Designing a minibinder against an Rrf2 family regulator

A broad patch of leucine, isoleucine, phenylalanine and methionine side chains, bordered by charged groups, poses a double problem: a binder must cover the nonpolar surface closely while giving any polar group it buries a partner. Here the patch belongs to an Rrf2 family transcriptional regulator from Leptonema illini, and the binder is a 67-residue, three-helix protein. Every structure and outcome that follows is computed, not measured.

Target sequence: METILFDRQTILTLKAVLFLARHYEENRYYKVKEMSEALGVSRSYLARIIQSLVKNKILRSSTGPTGGFYIPEENMDLTVNDVIAFTGYDRHLDRCVMEWPGCSDDKPCPLHHSWVRFKDGIRRDMARMTVRQARKLLYDRLEAK

Starting binder: GDDDDEEEDILKMLAFILKKQLKKNADDPEKKEKLVEIFNFLKKEIKENGDLEGAPAEIFLRLVLFQ

This is the structural model for those sequences.
Amino acid sequence: METILFDRQTILTLKAVLFLARHYEENRYYKVKEMSEALGVSRSYLARIIQSLVKNKILRSSTGPTGGFYIPEENMDLTVNDVIAFTGYDRHLDRCVMEWPGCSDDKPCPLHHSWVRFKDGIRRDMARMTVRQARKLLYDRLEAK
Amino acid sequence: GDDDDEEEDILKMLAFILKKQLKKNADDPEKKEKLVEIFNFLKKEIKENGDLEGAPAEIFLRLVLFQ
Repeated sequence: METILFDRQTILTLKAVLFLARHYEENRYYKVKEMSEALGVSRSYLARIIQSLVKNKILRSSTGPTGGFYIPEENMDLTVNDVIAFTGYDRHLDRCVMEWPGCSDDKPCPLHHSWVRFKDGIRRDMARMTVRQARKLLYDRLEAK
Repeated sequence: GDDDDEEEDILKMLAFILKKQLKKNADDPEKKEKLVEIFNFLKKEIKENGDLEGAPAEIFLRLVLFQ
């Protein structure tokens, strides 16, 4: 089930790319089965997502018994937007956050203006933040417990 | 001030998103606990650092990974 912020395609695209980025220093290829198990997602759907990522030259494949998928070093410096633009995530953000019919600048829901500023921030940040930076933000930060 | 308005907007959206995610996960106490931890971490970061640039993207990405 999708949320107002995310469609399923965008979620799986980011999960796949960030998984490979997280494991980048392991210097190995990942098979779809391994990734689908680690991510807890349908293997067949993940395979289609990974095929799209290869088609869009974000991931690469390597053949053979030890083959699989990986993120090339130069693609660690792609922006998050470069990775997910093909999913149409930007159009998904144009929906009303409260799901009110006819919500617009002329007939706003109570959250409309806060939502517009928030999604503009998402768009700005996704255009600037690289995969490498997203990995650091999400996995390398210390959190006090 | 403009910074106060932006912070209020981000916190308002964070609260709304959390509320929707808690409802979606009503039957999963472990996921709800993790979700609250993510929200509290993000709220603290926004309030203490005052660095609002990048907060929308961090909220977005952490919620993606939560799914």

Each mutant is made from the template, the best design so far, and replaces it only by outperforming it. Replacements are always in the binder, and the residues they touch are the target's.

The first mutant combines I17T and K24E, both in helix 1. Ile17 packs against the target's Leu5 and Phe118, while Lys24 grazes Met1 and Thr3. Do these replacements weaken predicted binding?

Result: Yes, greatly. No reliable complex emerges, so new contacts cannot be described. A smaller, more polar threonine may suit this nonpolar spot poorly, but the charge reversal could also contribute.

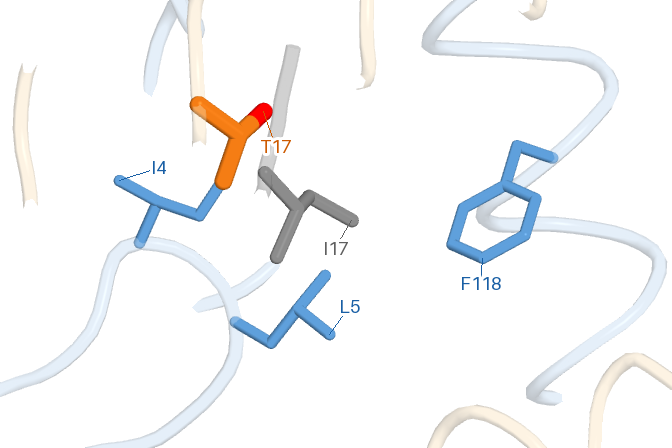
I17T beside the target's Ile4, Leu5 and Phe118, with the old side chain gray, the new one orange and target residues blue. Only one of the repeated predictions is pictured each time, with dashes for its possible hydrogen bonds; the text follows the consensus of the predictions, so the two can differ.

The next mutant carries A55L, P56R and A57G at the start of helix 3. Ala55 brushes the target's Asp125, Pro56 rests on Phe118, Gly121 and Ile122, and Ala57 packs on Asp125 and hydrogen-bonds to it through the backbone. Is predicted binding increased, decreased or unchanged?

Result: Increased, and all three replacements enter the template. Leu55 remains peripheral and Gly57 keeps the hydrogen bond. Arg56 preserves the packing and adds its own backbone bond to Asp125, plausibly because it has the amide hydrogen that proline lacks. Binder Lys20 also gains a salt bridge to Glu99. No single replacement can take the credit.

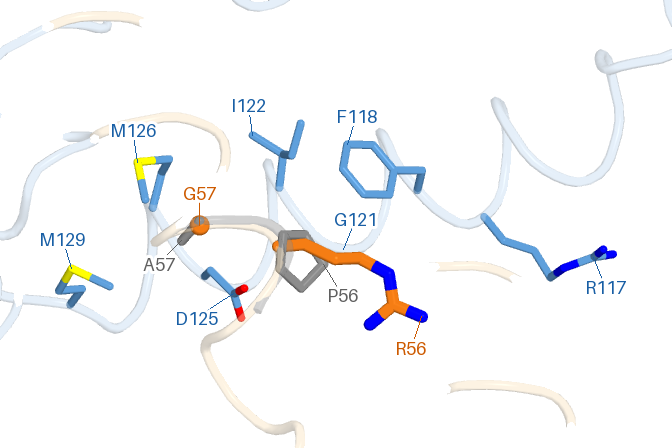
P56R and A57G near the target's Phe118, Gly121, Ile122 and Asp125.

Loop residue Glu53 forms a salt bridge with the target's Arg128, Arg56 holds the contacts just described, and Val64 in helix 3 packs against Phe6, Ile11 and Leu14. Would E53K, R56I and V64E be a gain or a loss for modelled binding?

Result: A large loss. Ile56 keeps arginine's contacts, but Lys53 puts a positive charge near Arg128, and Glu64 leaves its nonpolar partners for Leu5, bonding to its backbone. Repulsion and a carboxylate in a greasy site are likely costs.

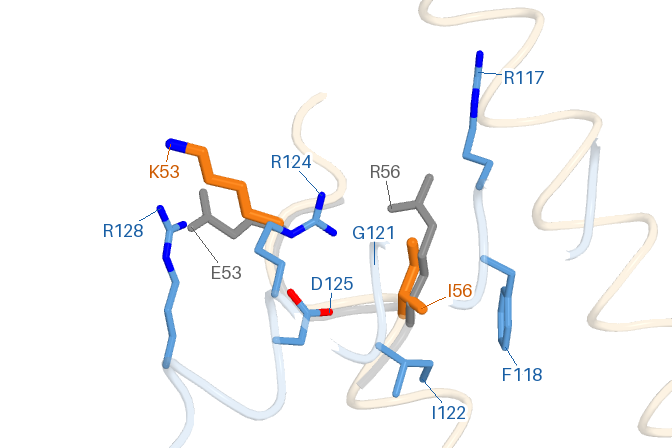
R56I and E53K with the target's Phe118, Ile122, Asp125 and Arg128.

Phe60, in the middle of helix 3, touches the target's Phe6, Tyr89, Ile122 and Met126, while Arg56 lies over Phe118, Gly121 and Ile122. Do R56N and F60V make a weaker predicted binder?

Result: Yes, weaker. Asn56 retains the contacts and adds a bond to the Phe118 backbone. Val60 touches Leu5, Phe6 and Ile122 but misses Tyr89 and Met126, and binder Leu61 and Arg62 lose their packing on Leu138. Valine probably underfills the space.

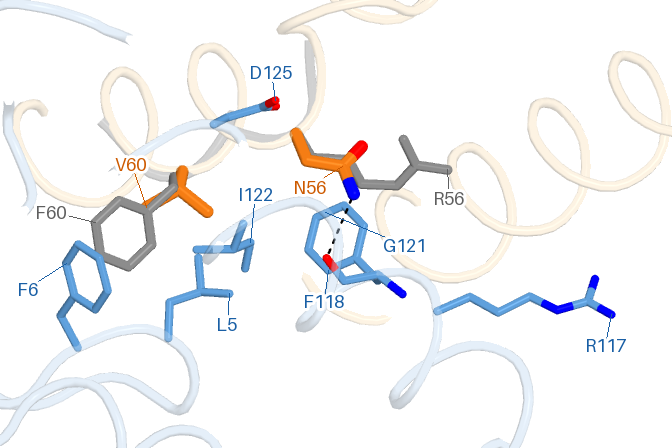
R56N and F60V among the target's Leu5, Phe6, Phe118, Ile122 and Asp125.

Consider E53Q, L55F and F60M. Glu53 pairs with the target's Arg128, Leu55 skims Asp125, and Phe60 sits among Phe6, Tyr89, Ile122 and Met126. Should the predicted effect on binding be classed as an increase, a decrease or no change?

Result: A large decrease. Gln53 cannot form the salt bridge, Phe55 stays marginal, and Met60 touches Leu5, Phe6 and Met126 without Tyr89 or Ile122. Binder Glu45 and Glu58 also lose salt bridges to Arg141. Both charge pairing and packing appear to suffer.

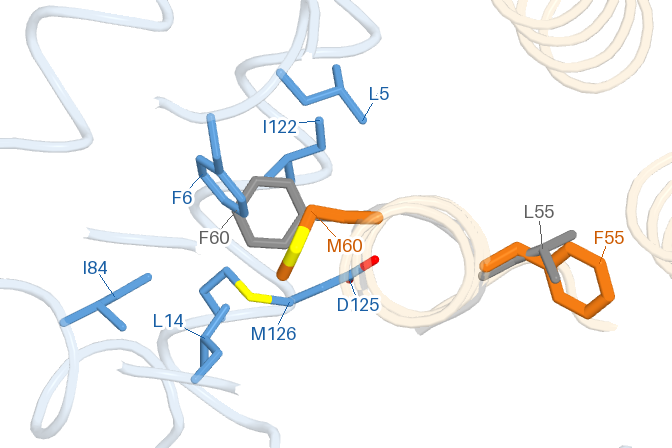
F60M and L55F near the target's Leu5, Phe6, Ile122, Asp125 and Met126.

Lys24 now hydrogen-bonds to the backbone of the target's Glu2, Leu63 in helix 3 packs on Leu5 and Phe6, and terminal Gln67 touches Ile11. Would K24S, L63Y and Q67E bring a gain or a loss in expected binding?

Result: A loss. Tyr63 spreads across Thr3 to Phe6, and Glu67 adds Thr3 and a backbone bond to Lys15. However, Ser24 has no lasting contact, and the Lys20 bridge to Glu99 disappears. Losses along helix 1 may outweigh the additions.

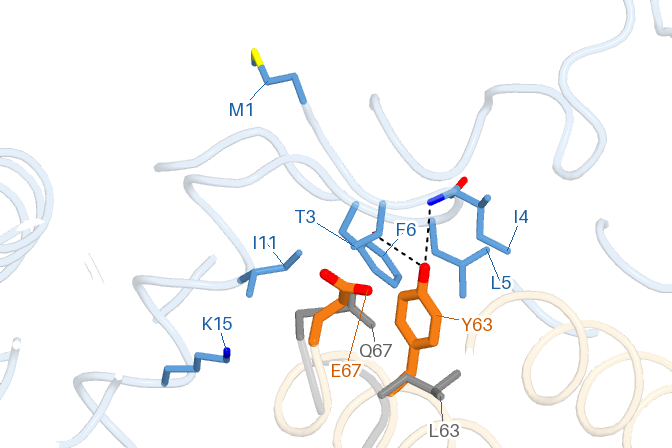
Q67E and L63Y beside the target's Thr3, Leu5, Phe6, Ile11 and Lys15.

Asp9 in helix 1 makes a hydrogen bond to the target's Ser114 and a salt bridge to Arg117, while Val64 meets Phe6, Ile11 and Leu14. Do D9E and V64T weaken modelled binding?

Result: No, they strengthen it, and both join the template. Glu9 keeps both polar links and also packs against those partners, presumably through its extra methylene. Thr64, branched like valine, keeps the same neighbors. Binder Gln21 and Lys24 gain packing on Phe6 and Thr3, respectively. Either replacement could be responsible.

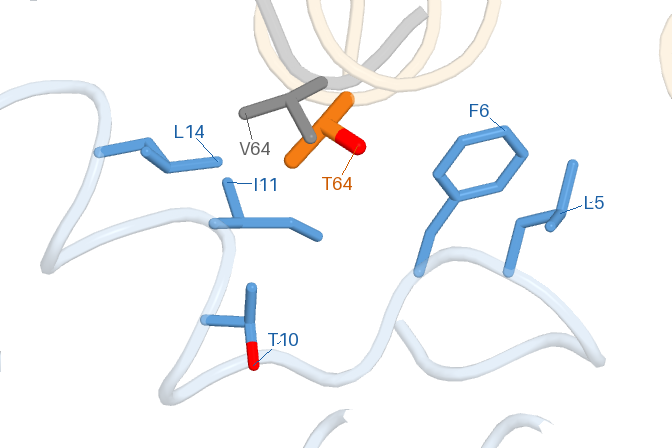
V64T with the target's Phe6, Ile11 and Leu14.

Leu35 in helix 2 has no persistent target contact, whereas Phe60 now touches Leu5, Tyr89, Ile122 and Met126. With L35I and F60A, is predicted binding increased, decreased or unchanged?

Result: Decreased. Ile35 stays off the interface, and Ala60 reaches only Phe6 and Ile122. The space vacated by the ring is the likelier cause, though an effect of Ile35 on the fold is possible.

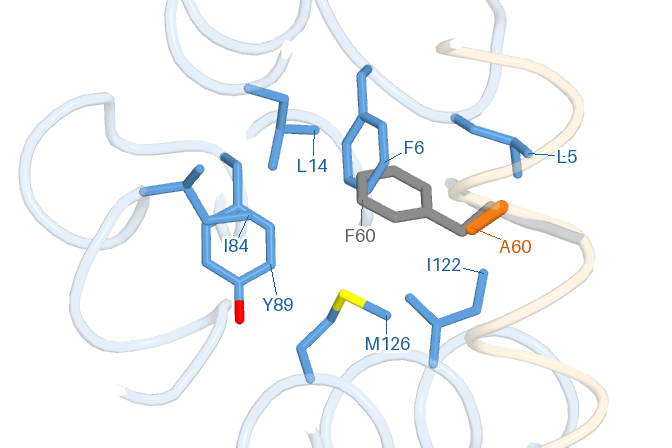
F60A amid the target's Leu5, Phe6, Tyr89, Ile122 and Met126.

Loop residue Gly50 makes no steady contact, and Leu65 in helix 3 nestles against the target's Leu14, Lys15, Leu18 and Leu138. Would G50K and L65F be a predicted gain or loss for binding?

Result: A large loss. Lys50 finds no partner and Phe65 keeps leucine's neighbors, so direct contacts explain little. The ring may shift the helix, since binder Phe60 loses Tyr89 and Leu61 loses Met126, or the loop may need glycine's flexibility.

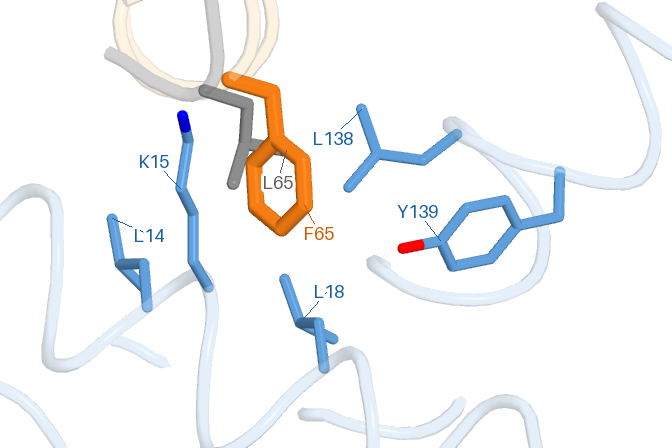
L65F against the target's Leu14, Lys15, Leu18 and Leu138.

Phe16 in helix 1 covers the target's Val97, Met98 and Leu111, Phe60 meets Leu5, Tyr89, Ile122 and Met126, and Gln67 touches Phe6 and Ile11. Do F16Y, F60Y and Q67M lower predicted affinity?

Result: Yes. Tyr16 and Met67 retain their predecessors' partners, and Tyr60 loses only Leu5. The contacts change little, but placing hydroxyls in largely nonpolar surroundings may carry a desolvation cost.

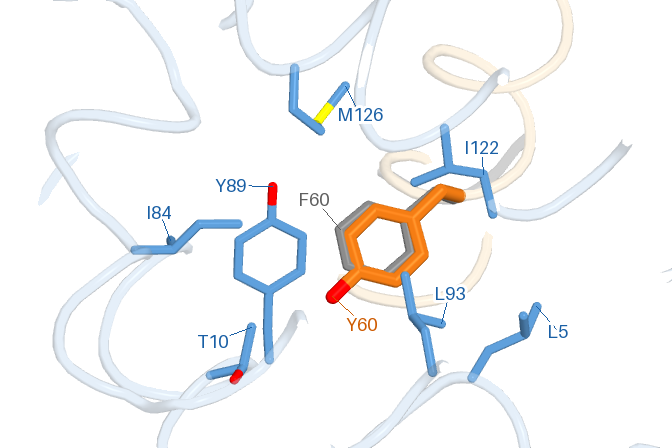
F60Y near the target's Leu5, Tyr89, Ile122 and Met126.

Lys24 leans on the target's Thr3, and Arg56 combines packing on Phe118, Gly121 and Ile122 with its backbone bond to Asp125. How should K24M with R56S be classified: predicted binding increased, decreased or unchanged?

Result: Decreased. Both new residues keep the packing partners, but Ser56 loses the Asp125 bond, and the Glu9 bridge to Arg117 breaks. Serine still has an amide hydrogen, so a shift in how the helix sits is a plausible explanation.

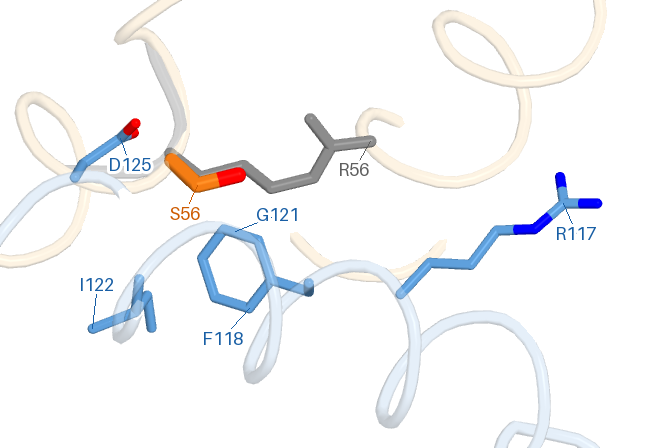
R56S beside the target's Phe118, Gly121, Ile122 and Asp125.

Glu9 engages the target's Ser114 and Arg117, and Glu53 pairs with Arg128. Would E9P and E53K be a gain or a loss for computed binding?

Result: A loss. Neither Pro9 nor Lys53 holds a steady contact. Removing both salt bridges probably loosens the rim of the interface, and proline may also disturb helix 1.

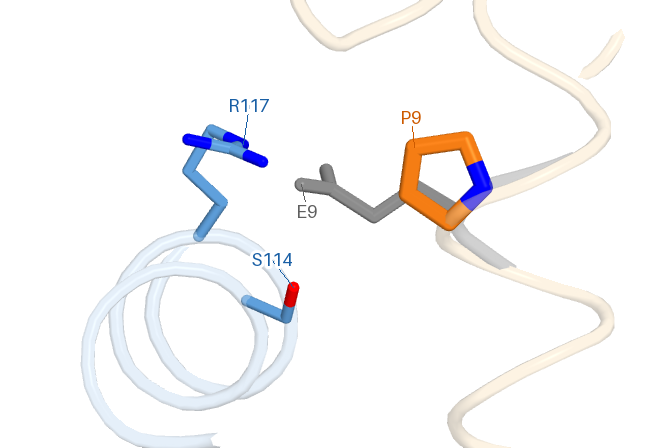
E9P with the target's Ser114 and Arg117.

Ile17 packs on the target's Leu5 and Phe118, Glu53 bridges to Arg128, and Glu58 in helix 3 lies against Leu137. Do I17A, E53N and E58K make a weaker predicted binder?

Result: Yes, much weaker. Ala17 only grazes Ile4, Asn53 has no stable partner, and Lys58 scarcely reaches Met129 and Leu137. Lost packing and lost charge pairing probably compound each other.

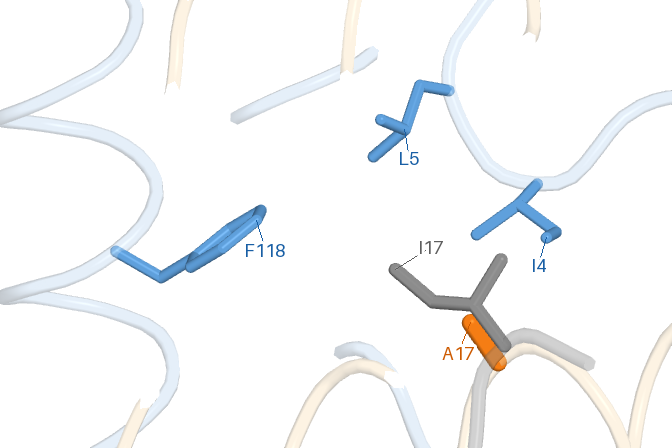
I17A near the target's Ile4, Leu5 and Phe118.

Along helix 3, Leu55 brushes the target's Asp125, Glu58 touches Leu137, and Arg62 packs on Leu138 while bonding to the Leu137 backbone. Do L55N, E58M and R62Y leave modelled binding increased, decreased or unchanged?

Result: Sharply decreased. All three positions keep their contacts, and Tyr62 adds Leu142. Binder Leu61 loses Leu14 and helix 1 contacts rearrange, but these changes do not readily explain so large a drop.

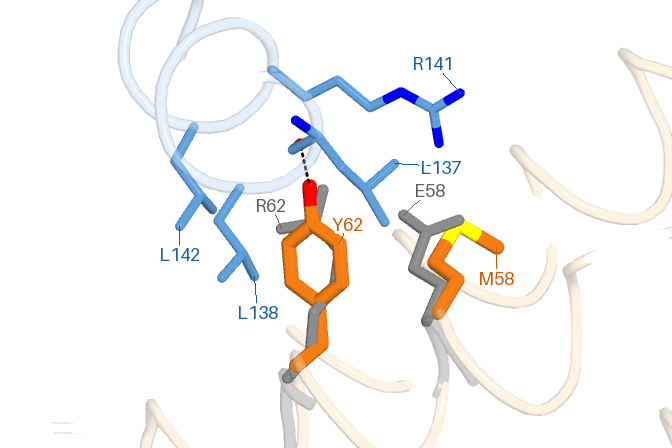
R62Y and E58M beside the target's Leu137, Leu138, Arg141 and Leu142.

Glu37 in helix 2 has no lasting target contact, while Glu53 pairs with Arg128. Would E37S and E53D be an expected gain or loss for binding?

Result: A loss. Ser37 just brushes Leu142. Asp53 keeps the salt bridge but lies close to the target's Asp125, suggesting that the shorter side chain incurs repulsion that glutamate avoids.

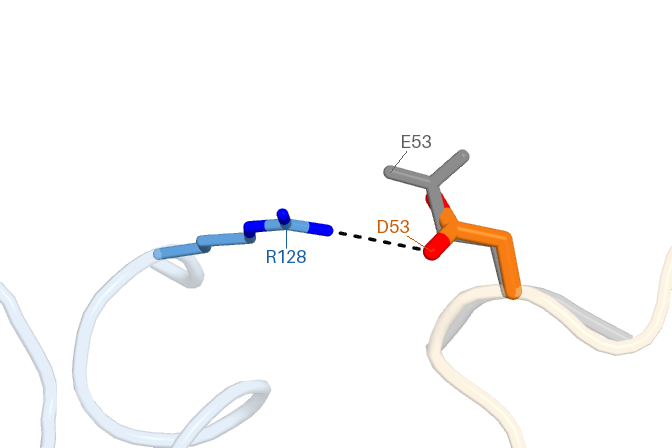
E53D with the target's Arg128.

Gln21 in helix 1 and Leu63 in helix 3 both pack on the target's Phe6, and Glu58 touches Leu137. Do Q21R, E58D and L63A weaken predicted binding?

Result: Yes, greatly. The complex is too uncertain for contacts to be read. Adding charge and removing bulk around Phe6 could be the cause, as could aspartate's poorer helix propensity.

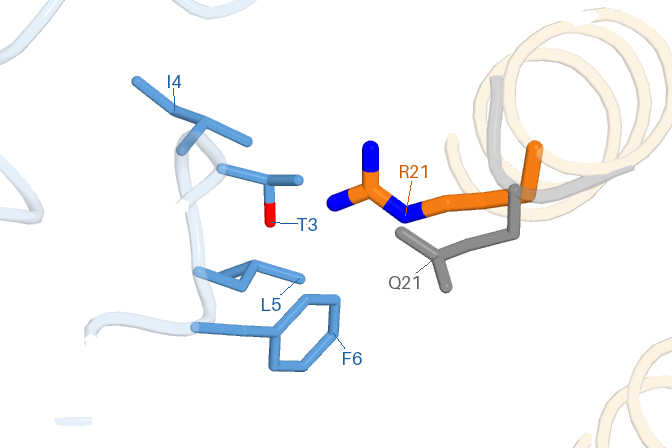
Q21R, overlaid on the template's pose, beside the target's Thr3, Ile4, Leu5 and Phe6.

The best design carries D9E, A55L, P56R, A57G and V64T. It is predicted to bind far better than the starting binder, with a confidently modelled interface.

Final binder: GDDDDEEEEILKMLAFILKKQLKKNADDPEKKEKLVEIFNFLKKEIKENGDLEGLRGEIFLRLTLFQ

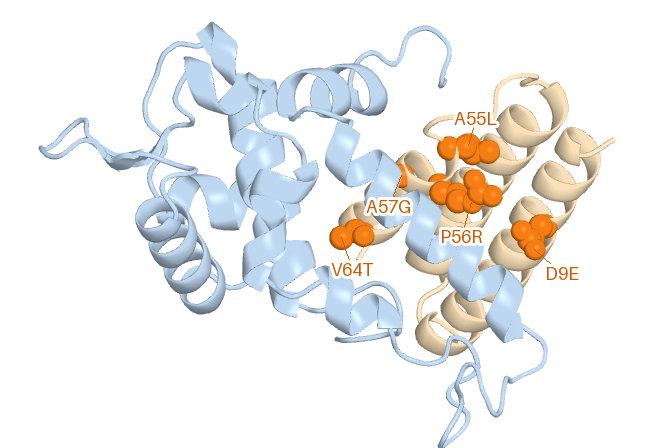
The final complex, with the target pale blue, the binder pale orange and side chains that differ from the start as orange spheres.

The predictions favor a closely fitted nonpolar center. Helix 3 supplies Phe60 against the target's Leu5, Tyr89, Ile122 and Met126, with Leu61 and Leu65 over Leu14 and Leu138, Leu63 on Phe6, and a small branched side chain at 64. Helix 1 adds Met13 and Ile17 around Phe118, and Phe16 over Val97, Met98 and Leu111. At the rim, they favor glutamates at binder positions 9 and 53 for the target's Arg117 and Arg128, Lys20 for Glu99, and backbone amides at 56 and 57 directed toward Asp125.

Because replacements come in groups, the cautions are inferences. The predictions disfavor shrinking binder Ile17, replacing Phe60 with something smaller, more flexible or hydroxylated, placing a charge at 64, and neutralizing, reversing or shortening Glu53. Larger aromatics at 62, 63 and 65 also appear only in poorer mutants, even where they touch more of the target.